The target is a GIY-YIG domain-containing protein from Alphaproteobacteria.

Target sequence: MPIIGNKLAFTRKNIDNAPDEPGVYALYVGGHLIYYGQSKTSIRRDLRDHLAGGMGECTAIATIYDRELALKPPTRQRDLLDEYKRAYGVLPHCNAEALNK

Starting nanobody, numbered sequentially along the chain: QVQLQESGGGLVQSGGSLRLSCAASRNISIFDEMGWYRQAPGNQRELVASISNGGSIKYVDSVKGRFTISRDIAENTVYLQMNSLNPEDTAVYYCKGELFLPPGTLAYWGKGTQVTVSS

The predicted pose of the binder on its target:
Amino acid sequence: MPIIGNKLAFTRKNIDNAPDEPGVYALYVGGHLIYYGQSKTSIRRDLRDHLAGGMGECTAIATIYDRELALKPPTRQRDLLDEYKRAYGVLPHCNAEALNK
Amino acid sequence: QVQLQESGGGLVQSGGSLRLSCAASRNISIFDEMGWYRQAPGNQRELVASISNGGSIKYVDSVKGRFTISRDIAENTVYLQMNSLNPEDTAVYYCKGELFLPPGTLAYWGKGTQVTVSS
């Protein structure tokens, strides 16, 4: 099951109001998913790092995000990635790019 | 966001050479494919050359052996070396960066640079 929530503009203003809680998040550009991420501690901190380019330039191009609180963020992220791969046969663009580093 | 800027166009005599550059505002390795397209007045934009992130290269038949696409990842730049130019190569040349984002693609284009080849 994909993340169900309100997509928000990937901006510092919106990210500063993101949950300071464990969970998962999705990053988008041009209406397309590019990355599923997780944080064991803070969605807000991870989103700030992505926006600043601190997790690489691939995810820094995102324009939209959504997020979901999760008790087991790594497990939820794996489920999202598996569902995406089942649907399309590949990982999201920036998840695949991160593996090739 | 992502910006592409072409340079190196101009007027050149037939048989001459030009090198086009496409500078990207982001690391070019994020693109699945980058390439050069051209459009002459009254014609559709056509592929000239492309290079994939894995290094695979394609050329349109009319430029094979004359044009060479290359990239410099450290400089975030893609090049098109154009040798043995003829008047039929006259066109606006555009740089394209492409992301394969199932079920579609997302393309970024430069504004273009004019190449004019005189007889």

All structures and binding outcomes here come from computed models of the interface, not from measurements.

## Variant 1

What happens when the nanobody's Leu101 and Leu106, both in CDR3, become Arg?

Result: The modelled interaction gets much weaker, so the starting nanobody remains the working design. Leu101 normally packs against the target's His32, Ile34 and His93, with a backbone hydrogen bond to His32, while Leu106 touches target Val29. The variant has no reliable pose, perhaps because long, charged side chains suit this partly hydrophobic surface poorly.

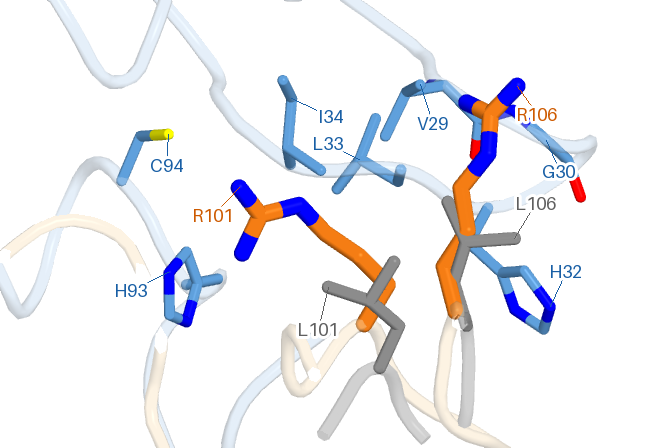
Leu101 and Leu106 to Arg (old side chains gray, new orange), overlaid on the earlier pose near target Val29, His32, Ile34 and His93 (blue). These views use one predicted model apiece and draw its polar contacts as dashes; the description keeps to bonds found in a majority of the models.

## Variant 2

How does the nanobody fare with Arg26 to Ser in CDR1 and Gly104 to Phe in CDR3?

Result: The pair is predicted to be very harmful and is dropped. Arg26 rests on target Ile61, and Gly104 only grazes target His32. No dependable pose emerges; serine may be too short to cover Ile61, or phenylalanine may strain the loop.

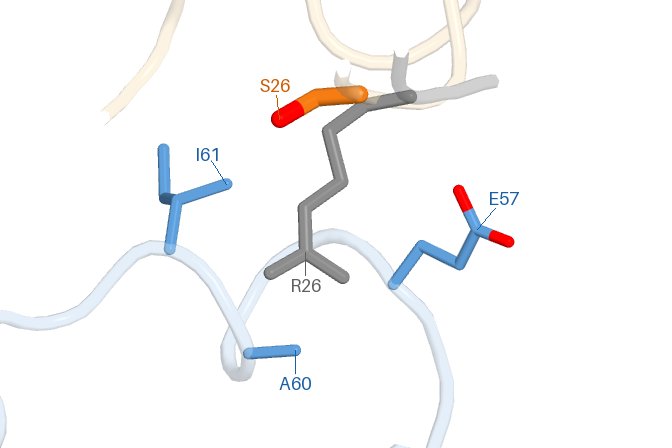
Arg26 to Ser, with target Glu57, Ala60 and Ile61.

## Variant 3

What follows from Leu101 to Ile and Pro102 to Asp in CDR3?

Result: A far weaker modelled interaction leaves the working design unchanged. The placement becomes uncertain. Isoleucine branches closer to the backbone than leucine and may fit differently between the target's histidines, while aspartate replaces a rigid ring lying on target Tyr88 with a charge.

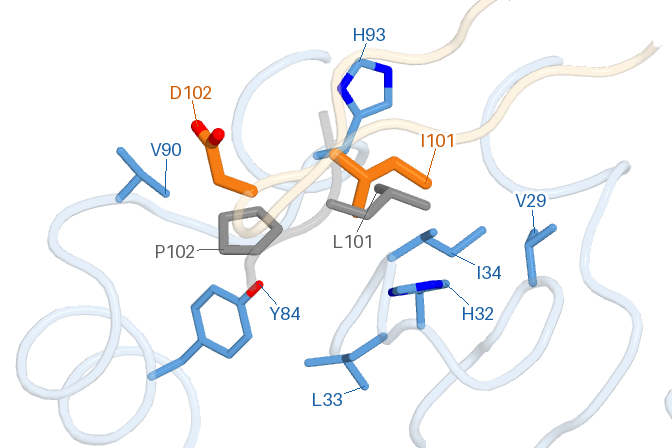
Leu101 to Ile and Pro102 to Asp, near target His32, Ile34, Tyr84 and His93.

## Variant 4

What if CDR1 takes both Arg26 to Ser and Asp32 to Leu?

Result: The modelled interaction weakens sharply, and neither mutation is kept. Leucine cannot form the side-chain hydrogen bond that Asp32 offers target His93, and serine again shortens the residue on target Ile61. Without a trustworthy pose, their effects cannot be separated.

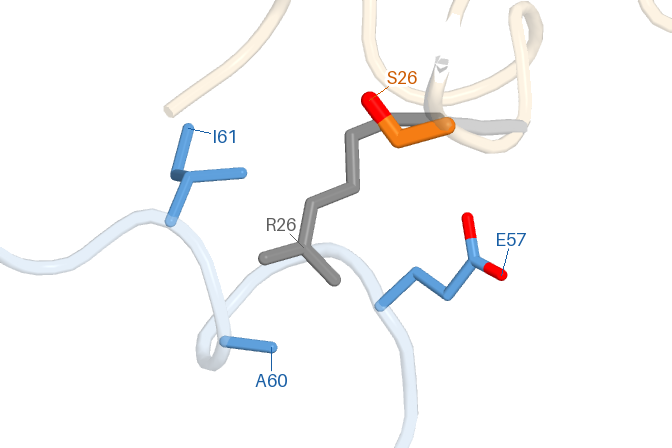
Arg26 to Ser, overlaid on the earlier pose beside target Glu57, Ala60 and Ile61.

## Variant 5

What do Leu101 to Ile and Tyr108 to Phe do in CDR3?

Result: They are predicted to be strongly harmful and are set aside. The model finds no convincing pose. Tyr108 only brushes the target's Val29 and Ile61, so suspicion falls more on reshaping the closely packed Leu101, though the lost hydroxyl could also matter.

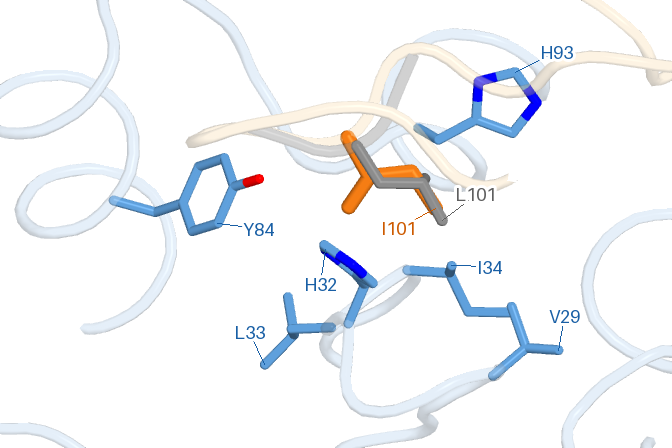
Leu101 to Ile, with target His32, Ile34 and His93.

## Variant 6

How do the CDR3 mutations Phe100 to Gly and Pro103 to Ala turn out?

Result: The modelled interaction is much weaker, so the working design stands. Phe100 hardly reaches target His93, whereas Pro103 lies against target Tyr88. Both replacements add flexibility, which might explain why no clear pose survives.

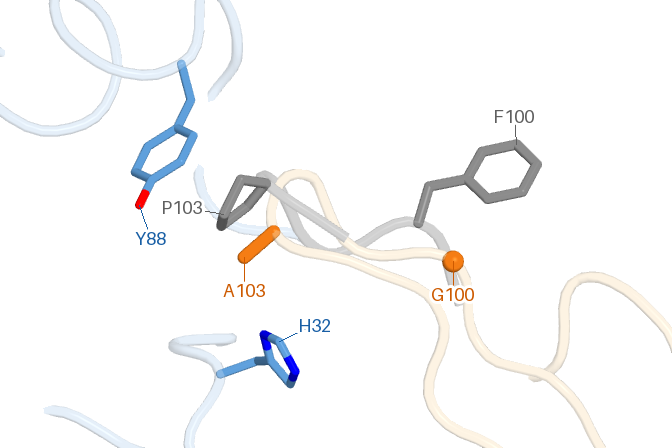
Phe100 to Gly and Pro103 to Ala, with target His32 and Tyr88.

## Variant 7

What comes of Arg26 to Tyr in CDR1 with Leu99 to Pro in CDR3?

Result: This combination is predicted to be very harmful and is discarded. The pose is unreliable. Tyrosine could plausibly cover target Ile61 as arginine does, but proline removes the leucine packed against target His93 and restricts the backbone.

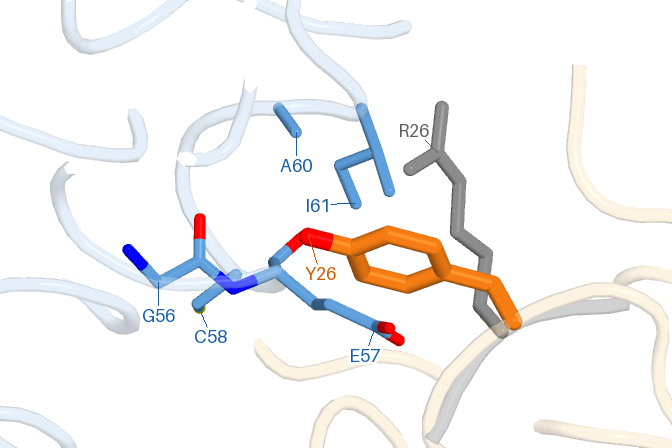
Arg26 to Tyr, overlaid on the earlier pose near target Glu57, Cys58 and Ile61.

## Variant 8

What is the effect of Phe31 to Leu and Asp32 to Ser in CDR1?

Result: The modelled interaction gets stronger, and both mutations enter the working design. Nanobody position 31 has no steady target contact before or after. Ser32 only skims target His93, giving up aspartate's hydrogen bond, and framework Val2 loses its packing on target Ile61. These contacts do not explain the gain, but they suggest that the hydrogen bond is dispensable.

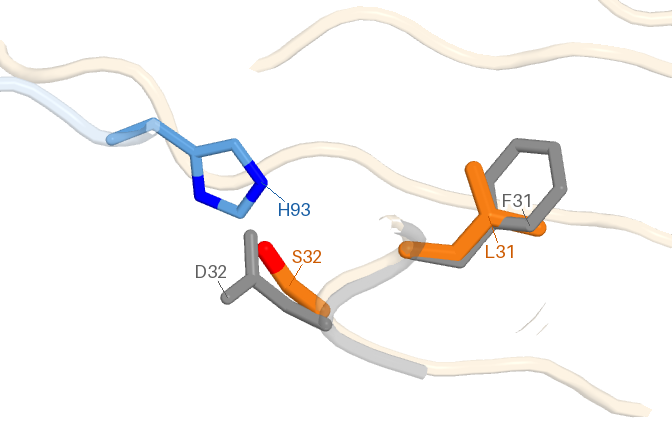
Phe31 to Leu and Asp32 to Ser, with target His93.

## Variant 9

How does the new working design respond to Leu101 to Tyr and Pro103 to Ala in CDR3?

Result: Its modelled interaction gets far weaker, so both are rejected. Tyr101 still packs against the target's His32, Ile34 and His93 and adds Val29, but the backbone hydrogen bond to His32 disappears. Ala103 leaves target Tyr88 and just grazes His32.

Elsewhere, nanobody Ile30 loses its packing on target Cys58 and its backbone hydrogen bond to His93, and Leu99 comes off His93. The larger ring, the lost proline or both may shift the loops.

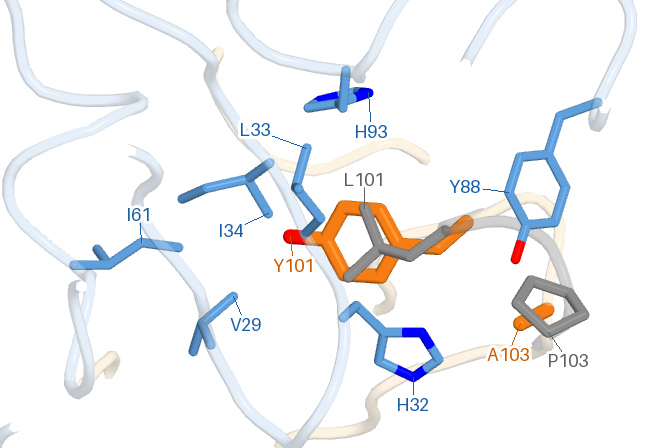
Leu101 to Tyr and Pro103 to Ala, among target Val29, His32, Ile34, Tyr88 and His93.

## Variant 10

What if Ile30 and Ser32 in CDR1 both become Thr?

Result: The change is predicted to be highly harmful and is not retained. Ile30 packs against the target's Glu57, Cys58 and Ile61, and its backbone hydrogen-bonds to His93. No firm pose remains. Smaller, polar threonine probably fills that space poorly, although the added methyl at position 32 may contribute.

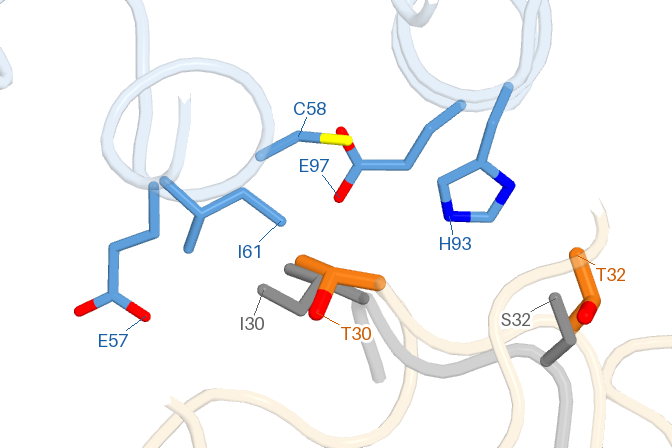
Ile30 and Ser32 to Thr, with target Glu57, Cys58, Ile61 and His93.

## Variant 11

What happens with Asn27 to Trp in CDR1 and Gly104 to Tyr in CDR3?

Result: The working design stays, because the modelled interaction weakens greatly. Asn27 lies against target Glu57 and hydrogen-bonds to it through the backbone, while Gly104 scarcely meets target His32. The variant cannot be placed with confidence, and either bulky ring might crowd its loop.

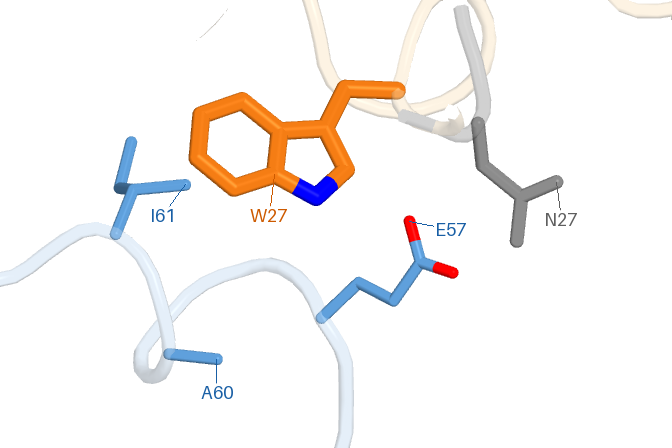
Asn27 to Trp, overlaid on the earlier pose beside target Glu57, Ala60 and Ile61.

## Variant 12

How do Arg26 to Phe and Ile30 to Asn affect CDR1?

Result: Predicted to be very harmful, they are left behind. There is no credible pose. Phenylalanine could in principle pack on target Ile61, so the likelier problem is another polar replacement for Ile30 beside the target's Cys58 and Ile61.

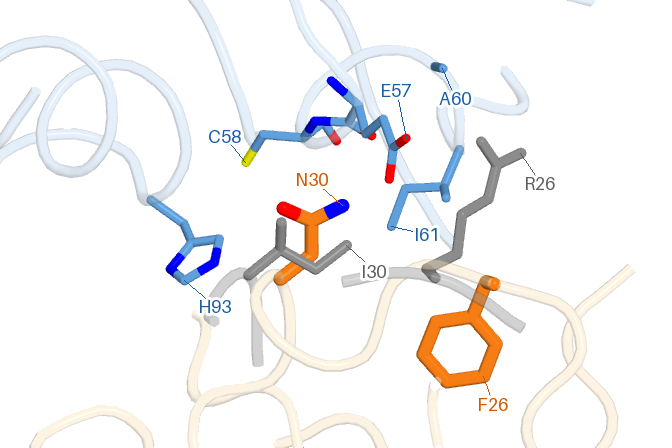
Arg26 to Phe and Ile30 to Asn, near target Glu57, Cys58, Ile61 and His93.

## Variant 13

What does Leu101 to Tyr do alongside Thr105 to Asn in CDR3?

Result: The modelled interaction becomes much weaker, and the pair is dropped. The pose is uncertain. Thr105 makes only glancing contact with target His32, which points toward tyrosine fitting poorly in leucine's place, as it may in variant 9.

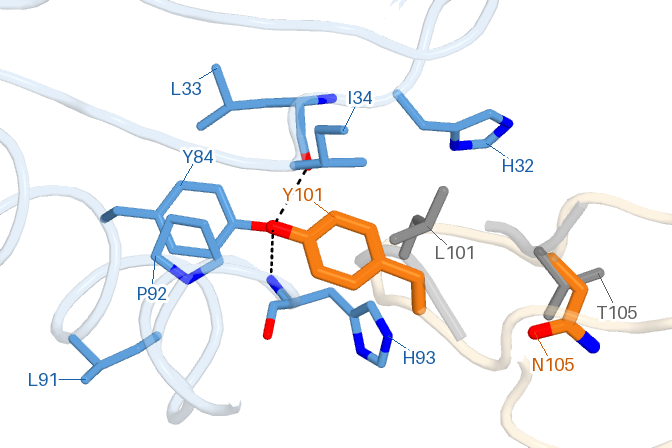
Leu101 to Tyr and Thr105 to Asn, with target His32, Ile34 and His93.

## Variant 14

What follows from Arg26 to Tyr in CDR1 with Leu106 to Val in CDR3?

Result: The pair is predicted to be helpful and joins the working design. Tyr26 keeps arginine's contact with target Ile61, adds packing on Cys58 and hydrogen-bonds to the Cys58 backbone. Val106 only brushes the target's Val29, Gly30 and His32, whereas leucine packs on the first two.

Nanobody Val2 regains target Ile61, and Asn27 now hydrogen-bonds to target Glu57 through its side chain instead of its backbone. Tyrosine's ring and hydroxyl offer a plausible explanation, though neither mutation is tested alone. This also casts suspicion on Pro99 in variant 7.

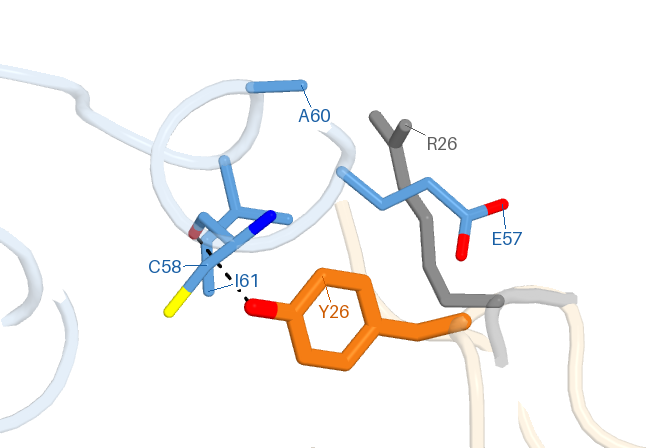
Arg26 to Tyr, with target Glu57, Cys58, Ala60 and Ile61.

## Variant 15

How do Ile57 to Thr in CDR2 and Ala107 to Gly in CDR3 fare?

Result: They are predicted to be harmless but bring no clear gain, so they are not adopted. Neither nanobody position has a steady target contact before or after, consistent with the similar outcome.

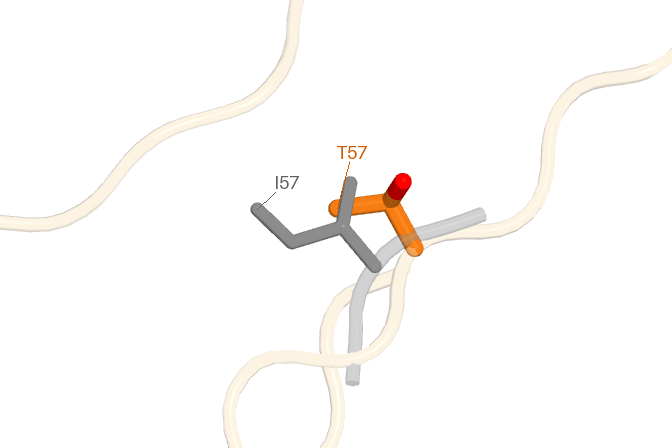
Ile57 to Thr, with no target residue close enough to draw.

## Variant 16

What if CDR3 takes Leu101 to Glu and Tyr108 to Phe?

Result: A much weaker modelled interaction rules the pair out. No reliable pose is found. Glutamate would put a charge against hydrophobic target Ile34, which is probably costly. Phe108 is not cleared, however, since it also appears in variant 5.

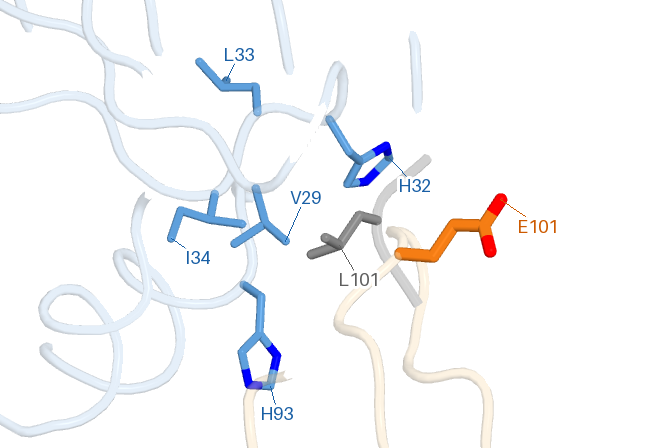
Leu101 to Glu, near target His32, Ile34 and His93.

## Variant 17

What comes of Pro102 to Met and Pro103 to Tyr in CDR3?

Result: The mutations are predicted to be severely harmful and are not kept. Both prolines pack on target Tyr88, and the Pro102 backbone hydrogen-bonds to target Tyr84. Larger, more flexible residues may undo this turn, and the variant has no dependable pose.

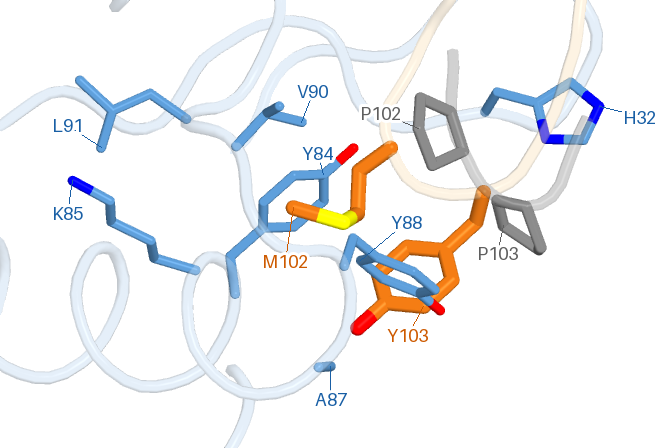
Pro102 to Met and Pro103 to Tyr, overlaid on the earlier pose near target Tyr84 and Tyr88.

## What the target wants

The best design is variant 14, carrying Arg26 to Tyr, Phe31 to Leu, Asp32 to Ser and Leu106 to Val. Its modelled interaction is far stronger than the starting nanobody's, and its predicted interface is moderately confident.

Final sequence: QVQLQESGGGLVQSGGSLRLSCAASYNISILSEMGWYRQAPGNQRELVASISNGGSIKYVDSVKGRFTISRDIAENTVYLQMNSLNPEDTAVYYCKGELFLPPGTVAYWGKGTQVTVSS

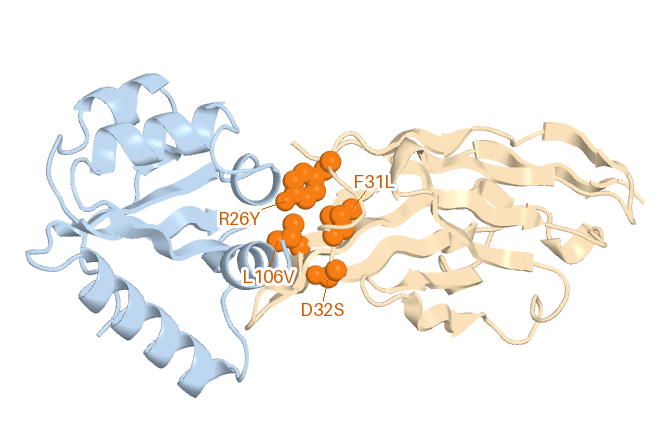
The final complex, with the target pale blue, the nanobody pale orange and the mutated side chains as orange spheres.

In CDR1, the predictions favor Tyr26, whose ring and hydrogen bond engage the target's Cys58 and Ile61, with framework Val2 also on Ile61. Small, polar Asn27 bonds to target Glu57. Hydrophobic Ile30 packs on the target's Glu57, Cys58 and Glu97 while its backbone bonds to His93. Leu31 and a small Ser32 are favored together.

In CDR3, they favor Leu99 against target His93, Leu101 among the target's His32, Ile34 and His93, and rigid prolines at 102 and 103 against target Tyr88. Backbone hydrogen bonds to His32 and Tyr84 accompany this packing, and position 106 accepts the smaller valine.

The predictions argue against replacing Leu101 with charged, aromatic or beta-branched residues, removing either proline, making position 30 polar, or introducing Ser26, Trp27, Pro99 or an aromatic ring at 104. Every variant carries two mutations, so these preferences remain inferences, best supported at Leu101.